# Tuning an antibody against a Cro/CI family regulator, one side chain at a time

The target is a Cro/CI family transcriptional regulator from Snodgrassella, possibly a single domain of it: MDLKSYLESKPRGEAKRLADAIKDHPSNISLWKSGRKSVPPYKCSLIQLVTNGAVTRKDLRPLDYRKHWPELEDAHDDN

The starting binder is an antibody Fv: VH: QVQLVQSGAEVKKPGASVKVSCKASGYTFHRLQRNWVRQAPGQGLEWMGEIYLIIPLAYYDEKFQGRVTMTRDTSISTAYMELSRLRSDDTAVYYCARLIVSASTRKDYWGQGTTVTVSS VL: DIQMTQSPSFLSASVGDRVTITCRASQSVYDFLAWYQQKPEKAPKRLIYKASYLASGVPSRFSGSGSGTEFTLTISSLQPEDFATYYCQQNYGYPYTFGQGTKLEIK

A model of the two together, with the target as the first chain:
């Protein structure tokens, strides 16, 4: 699911939990949620991890995820 | 193929500690989280906590926070759960698992379980 | 903590029956709910994720429905291998609590 839908469906404070878990600022989570800022590729992997796969790297970068993770076409959404 | 292989059965006295290991085989899953779930004889499943393997982050059920510690060794793809100050009602099978929330093409993975018996 | 309550706790049924198991959450968990099957002396196996999506390799006779606080697991035509204990689990908020389980036995 996309990051916006994830954060809107989760308990209040999930944005802060994600920021703390990936060692980033809540303002960046907000900018990524709104789409005003792209999620850096290495942060995509961390967000996928700490959301237990609910928000994937493909969800976070749908237009260029193959550029950063070419293995995803062969490995589905496993990584 | 991904497998989660747990350490063997343990028999402990009240007041002791137990440390259960959970080793992942298969290169794609060593970076994921590990859930720990226990089941007392004839009882239901009880979620204990979750640890992430590549970042120092764990979440515990508060009923265990004073007694449970989850650690990992990423170099050998192994997670650990340690339960201290054991009581007889800690007698259970302890499972490690990799649980996926949204991956439709993925199955969950569970260790074989580790029986811990706490007896006087 | 979010309490998960299953109904019934125990169910006796025959092969070919349609079976429905319910799960109630003490507060909304949206669609962050999974269903598990466990056979004696085996680890659990996920059947349903995100309330209604069938997990990989699970037969189509299994289906999940619901959102918020009320959820159901349905087996449309019970098979011999379906006699097991079934659990719901919410993964909405920590701790990720399970229901108490529903034991499904042969009639």

Residues are numbered sequentially along each chain, not by an antibody scheme. All structures and binding outcomes here are computed, not measured.

The site spans helices and loops. Heavy-chain CDR-H2 lies against the target's helical R17, A21, L49 and V50 and hydrogen-bonds to its N52. Heavy-chain CDR-H3 follows the target loop at N52 and G53 and reaches D78 in the target's tail. The light chain covers target M1, Y6 and S9 through P11, and also meets R17.

Each variant makes one change to the template, meaning the best design so far.

## 1. Light-chain Y30→N

Light-chain Y30, in CDR-L1, rests against target S9. If Y30→N goes ahead, the template is predicted to be outperformed as a binder.

The asparagine hydrogen-bonds to the backbone of S9, suggesting that a short polar group suits this spot better than a bulky ring. The change is carried forward.

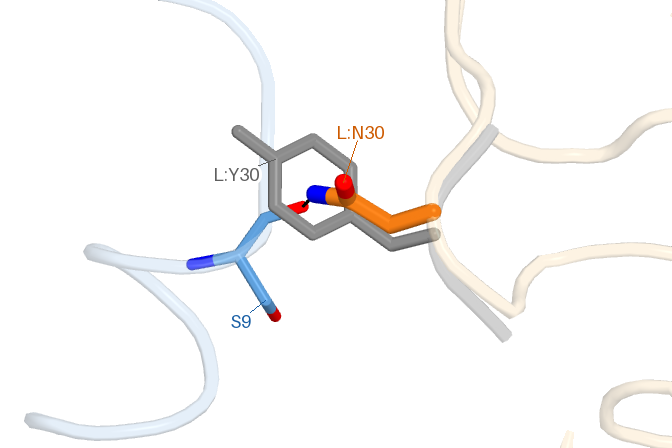
Light-chain Y30→N beside target S9, with the old side chain gray, the new one orange and the target blue. Throughout, dashed lines are the polar contacts of just the one model drawn; the description keeps to bonds found in a majority of the models.

## 2. Heavy-chain Y52→L

Heavy-chain Y52, in CDR-H2, lies against target L49 and V50 and hydrogen-bonds to N52 and the V50 backbone. With Y52→L, the binder is expected to hold the target less firmly.

Leucine keeps only the nonpolar contact with V50, although heavy-chain R31 gains a hydrogen bond to the backbone of target N79. A branched hydrocarbon may fit this partly polar patch less well than a flat ring with a polar group. Y52 stays.

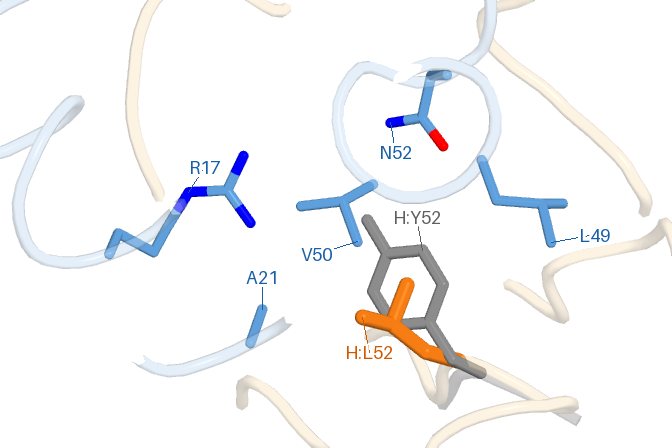
Heavy-chain Y52→L among target L49, V50 and N52.

## 3. Light-chain Y94→V

Light-chain Y94, in CDR-L3, leans on target R17. Given Y94→V, the antibody is predicted to bind less strongly.

Valine makes no steady contact with the target, and the salt bridge between heavy-chain R106 and target D78 also disappears. An aromatic ring offers arginine a broad surface, and valine is probably too short to replace it. The template keeps Y94.

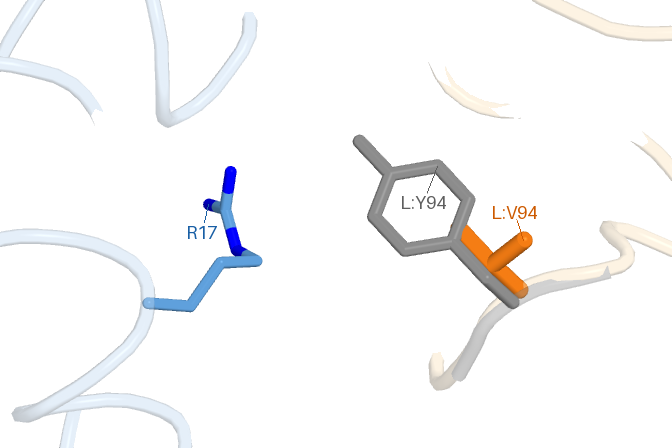
Light-chain Y94→V beside target R17.

## 4. Heavy-chain S102→G

Heavy-chain S102, in CDR-H3, hydrogen-bonds to the backbone of target G53. The model suggests that S102→G leaves affinity higher than before.

Glycine gives up that bond and only grazes target N52, G53 and A54. Meanwhile, heavy-chain T105 replaces R106 in lying against target D78. Glycine is small and allows unusual backbone angles, so it may let the loop settle more comfortably. G102 joins light-chain N30 in the template.

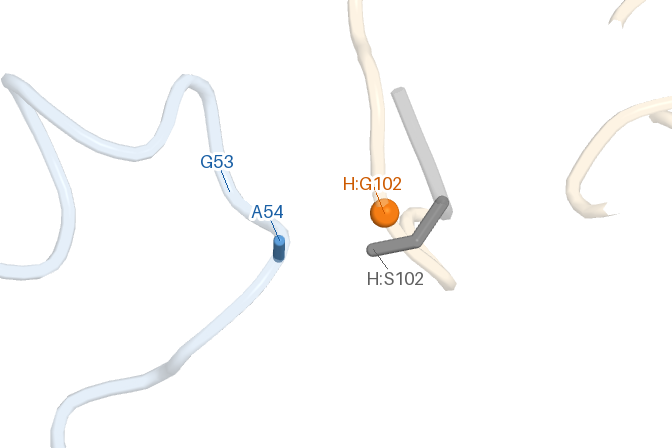
Heavy-chain S102→G near target G53 and A54.

## 5. Heavy-chain Y52→L

In the template carrying G102, heavy-chain Y52 still contacts target L49, V50 and N52 as before. Against this template, the Y52→L variant loses on predicted affinity.

Leucine again touches only V50 and cannot supply the hydrogen bonds. The same result in both backgrounds suggests a local mismatch that the CDR-H3 change does not relieve. Y52 is retained.

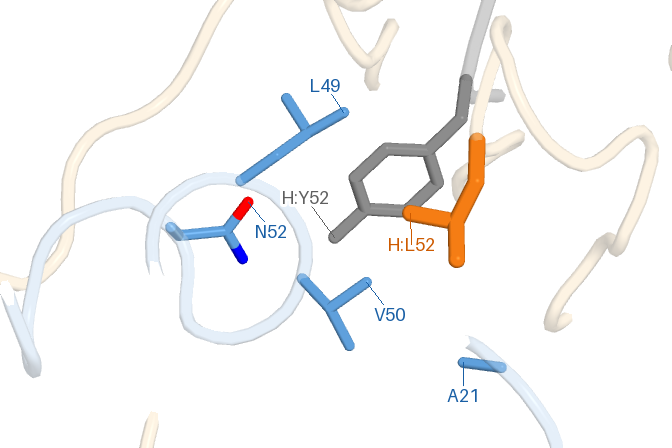
Heavy-chain Y52→L with target A21, L49, V50 and N52.

## 6. Light-chain N30→Y

Light-chain N30 hydrogen-bonds to the backbone of target S9, and N30→Y restores the starting residue. If this change goes ahead, the template is expected to remain the better binder.

Tyrosine rests on S9 without the bond. Light-chain Y92 picks up a bond to that backbone, while light-chain F32 loses its contact with S9. The larger residue may compete with its neighbor for the same surface. N30 stays.

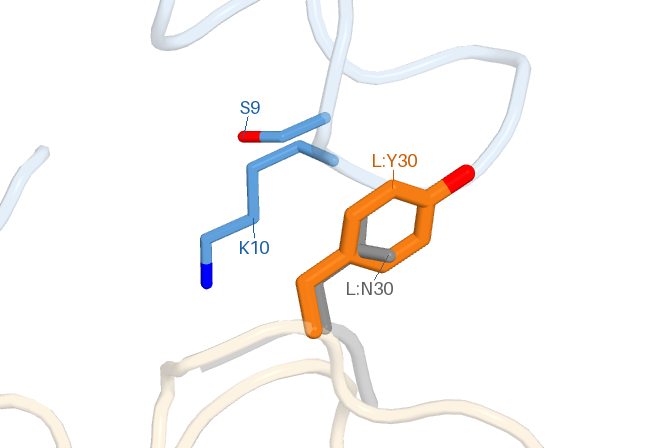
Light-chain N30→Y near target S9 and K10.

## 7. Heavy-chain G102→Q

Heavy-chain G102 skims target N52, G53 and A54. With G102→Q, the modelled binder holds the target less firmly.

Glutamine settles against A54, but heavy-chain V101 loses its own contact there, and heavy-chain R31 comes close to the similarly positive target R57. Since glycine fares better than both serine and glutamine, a side chain here may disturb how the loop sits. G102 is kept.

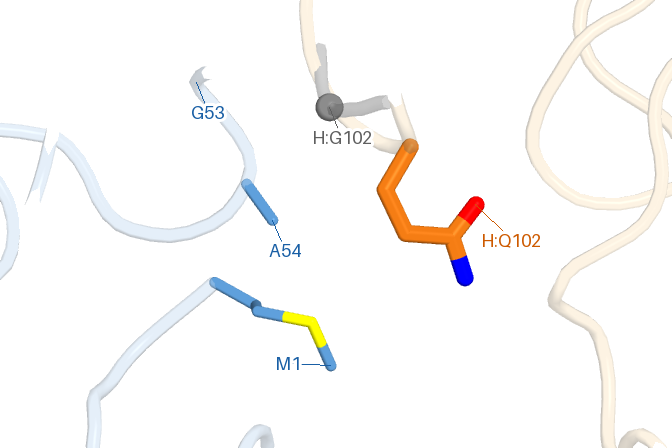
Heavy-chain G102→Q with target M1, G53 and A54.

## 8. Light-chain Y92→F

Light-chain Y92, in CDR-L3, lies along target K10 and P11, and its backbone hydrogen-bonds to K10. If Y92→F removes its hydroxyl, the antibody is predicted to bind less strongly.

Phenylalanine preserves these contacts, so they do not explain the result. Elsewhere, heavy-chain T105 loses touch with target D78, though that need not be the cause. Y92 remains.

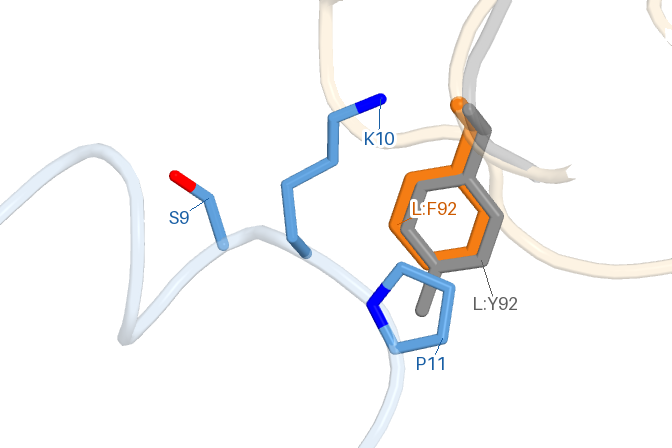
Light-chain Y92→F beside target S9, K10 and P11.

## 9. Heavy-chain R31→Y

Heavy-chain R31, in CDR-H1, makes only glancing contact with target L49. The model suggests that R31→Y leaves affinity where it was.

Tyrosine reaches target N79, and heavy-chain T105 trades its contact with target D78 for a hydrogen bond to target H76. These shifts along the tail may offset one another or simply count for little. The change is not adopted.

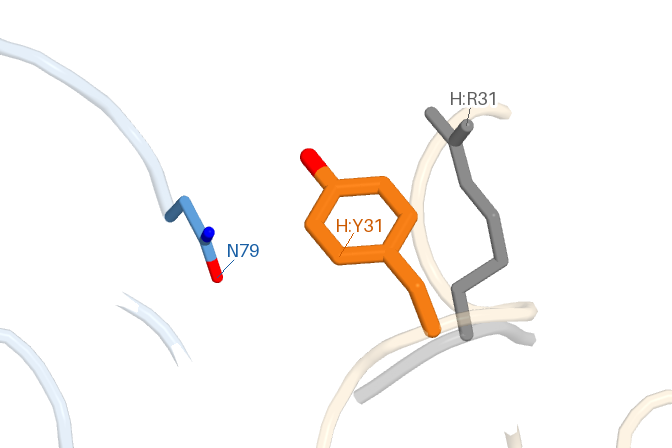
Heavy-chain R31→Y beside target N79.

## 10. Light-chain F32→W

Light-chain F32, in CDR-L1, nestles among target M1, Y6, S9 and K10. Against the template, the F32→W variant wins on computed affinity.

Tryptophan keeps those neighbors, extends to target A54, and hydrogen-bonds to both the side chain and backbone of S9. Its larger ring probably fills the space more fully, while its ring NH supplies a donor that phenylalanine lacks. W32 enters the template alongside light-chain N30 and heavy-chain G102.

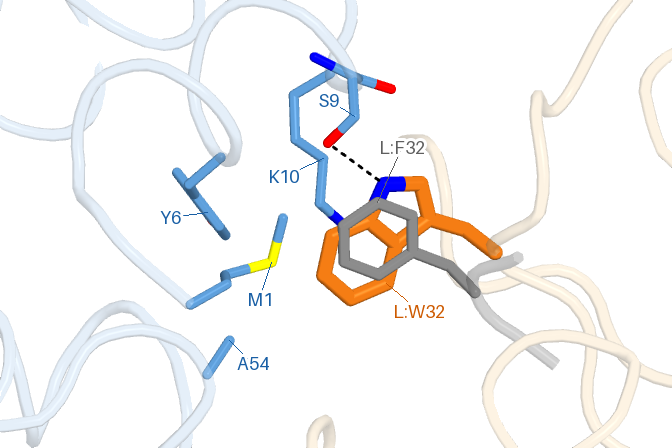
Light-chain F32→W among target M1, Y6, S9, K10 and A54.

## 11. Heavy-chain I100→K

Heavy-chain I100, in CDR-H3, just brushes target N52. If I100→K goes ahead, the template is predicted to be matched as a binder.

Lysine runs along target N52 and G53 and hydrogen-bonds to the backbone of D78 and N79, while heavy-chain T105 leaves D78. The cost of immobilizing a flexible side chain and drawing its charge out of water may cancel the gains. I100 stays.

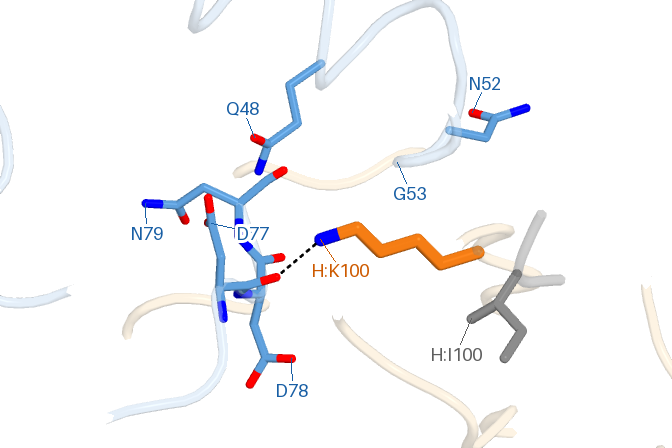
Heavy-chain I100→K with target N52, G53, D78 and N79.

## 12. Light-chain Y92→F

With light-chain W32 now present, light-chain Y92 still meets target K10 and P11. With Y92→F, the binder is expected to hold the target just as firmly.

As in variant 8, the local contacts survive and heavy-chain T105 parts from target D78, so the contacts do not explain why the outcomes differ. Any value in the hydroxyl may depend on its surroundings. The template keeps Y92.

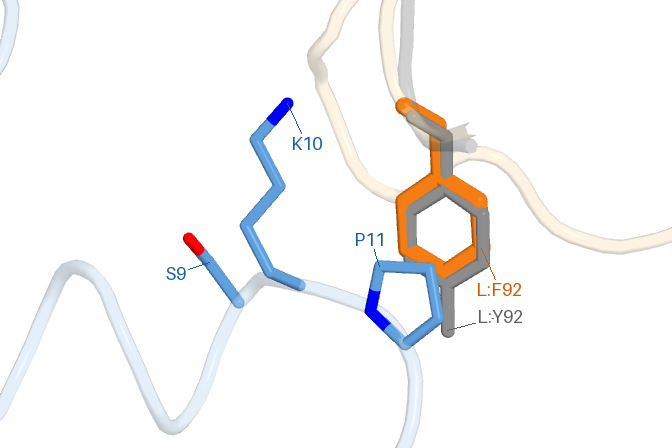
Light-chain Y92→F near target S9, K10 and P11.

## 13. Heavy-chain Y52→H

Heavy-chain Y52 continues to cover target L49 and V50, bonding to N52 and the V50 backbone. Given Y52→H, the antibody is predicted to bind just as strongly.

Histidine touches these residues only faintly, while heavy-chain I55 gains contact with target L46. Tyrosine's hydrogen bonds therefore appear dispensable. A flat, polar ring may be accommodated better than leucine, or the new I55 contact may compensate. The template is unchanged.

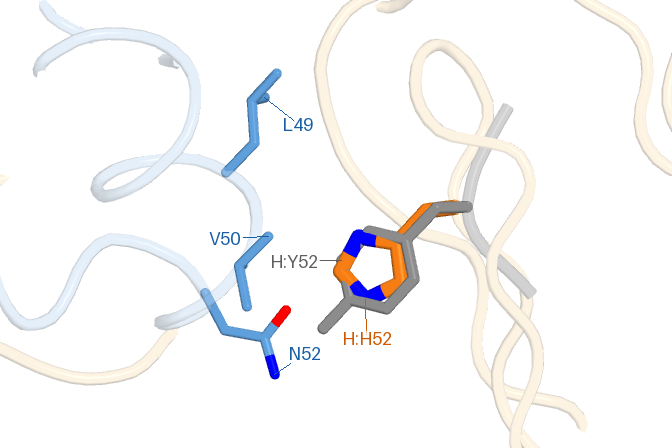
Heavy-chain Y52→H among target L49, V50 and N52.

## 14. Heavy-chain Y59→E

Heavy-chain Y59, in CDR-H2, both presses against target R17 and hydrogen-bonds to it. The model suggests that Y59→E leaves affinity lower than before.

Despite its opposite charge, glutamate hardly reaches R17 and forms no salt bridge. It probably lacks the length and shape to engage the arginine from this position. Y59 is retained.

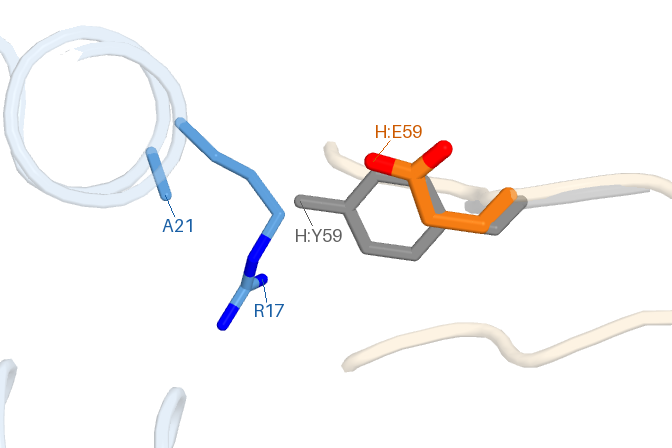
Heavy-chain Y59→E near target R17 and A21.

## 15. Heavy-chain Y59→F

Heavy-chain Y59→F keeps the ring that lies against target R17 and removes the hydroxyl. Against the template, this variant loses on predicted affinity.

Phenylalanine still contacts R17 but cannot hydrogen-bond to it, and heavy-chain Y52 loses its bond to target N52. Together with the glutamate result, this suggests that the position needs both the ring and its polar tip. Y59 stays.

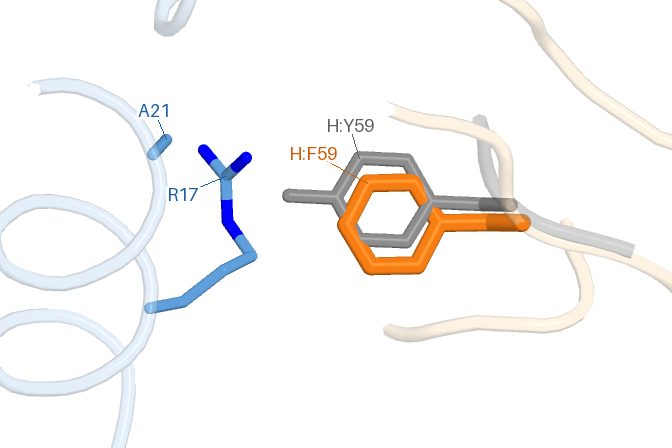
Heavy-chain Y59→F beside target R17 and A21.

## 16. Light-chain K50→I

Light-chain K50, in CDR-L2, has only marginal contact with target M1. If K50→I goes ahead, the variant is expected to match the template as a binder.

Isoleucine engages M1 no more closely, and heavy-chain T105 loses contact with target D78. Position 50 seems too peripheral for this swap to matter, and the change is not carried forward.

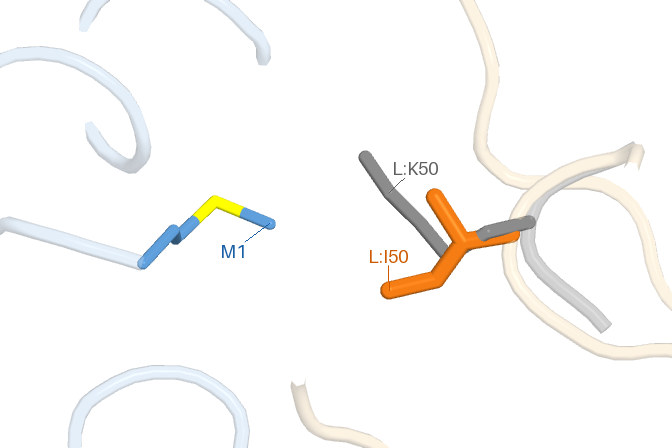
Light-chain K50→I beside target M1.

## The resulting design and what the target wants

The best design is variant 10, combining light-chain Y30→N/F32→W with heavy-chain S102→G. It is predicted to bind far better than the starting antibody, and its interface is modelled with confidence.

Its sequence is: VH: QVQLVQSGAEVKKPGASVKVSCKASGYTFHRLQRNWVRQAPGQGLEWMGEIYLIIPLAYYDEKFQGRVTMTRDTSISTAYMELSRLRSDDTAVYYCARLIVGASTRKDYWGQGTTVTVSS VL: DIQMTQSPSFLSASVGDRVTITCRASQSVNDWLAWYQQKPEKAPKRLIYKASYLASGVPSRFSGSGSGTEFTLTISSLQPEDFATYYCQQNYGYPYTFGQGTKLEIK

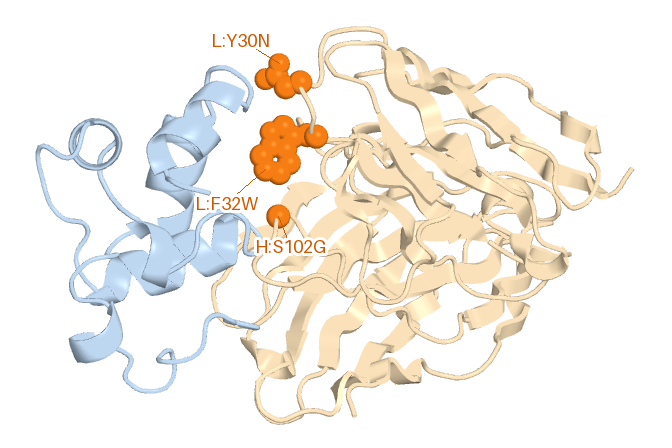
The whole final complex, with the target pale blue, the binder pale orange and the side chains that differ from the start as orange spheres.

On the light chain, the predictions favor a small hydrogen-bonding residue at 30, facing target S9, and a large aromatic with a donor at 32, spanning target M1, Y6, S9, K10 and A54. Tyrosine is the safer choice at light-chain 92, against target K10 and P11. Target R17 is best served by tyrosines at light-chain 94 and heavy-chain 59.

On the heavy chain, the predictions favor a polar ring at 52, either tyrosine or histidine, and glycine at 102. Heavy-chain I54, I55 and L57 supply nonpolar contact with target L49 and A21, while heavy-chain E50 and the V101 backbone bond to target N52, though no variant tests these positions.

The predictions argue against leucine at heavy-chain 52, glutamate or phenylalanine at 59 and serine or glutamine at 102, and against tyrosine at light-chain 30 or valine at 94. New contacts with the target's tail from heavy-chain 31 or 100 bring no predicted gain, so extra contacts alone are a poor reason to keep a change.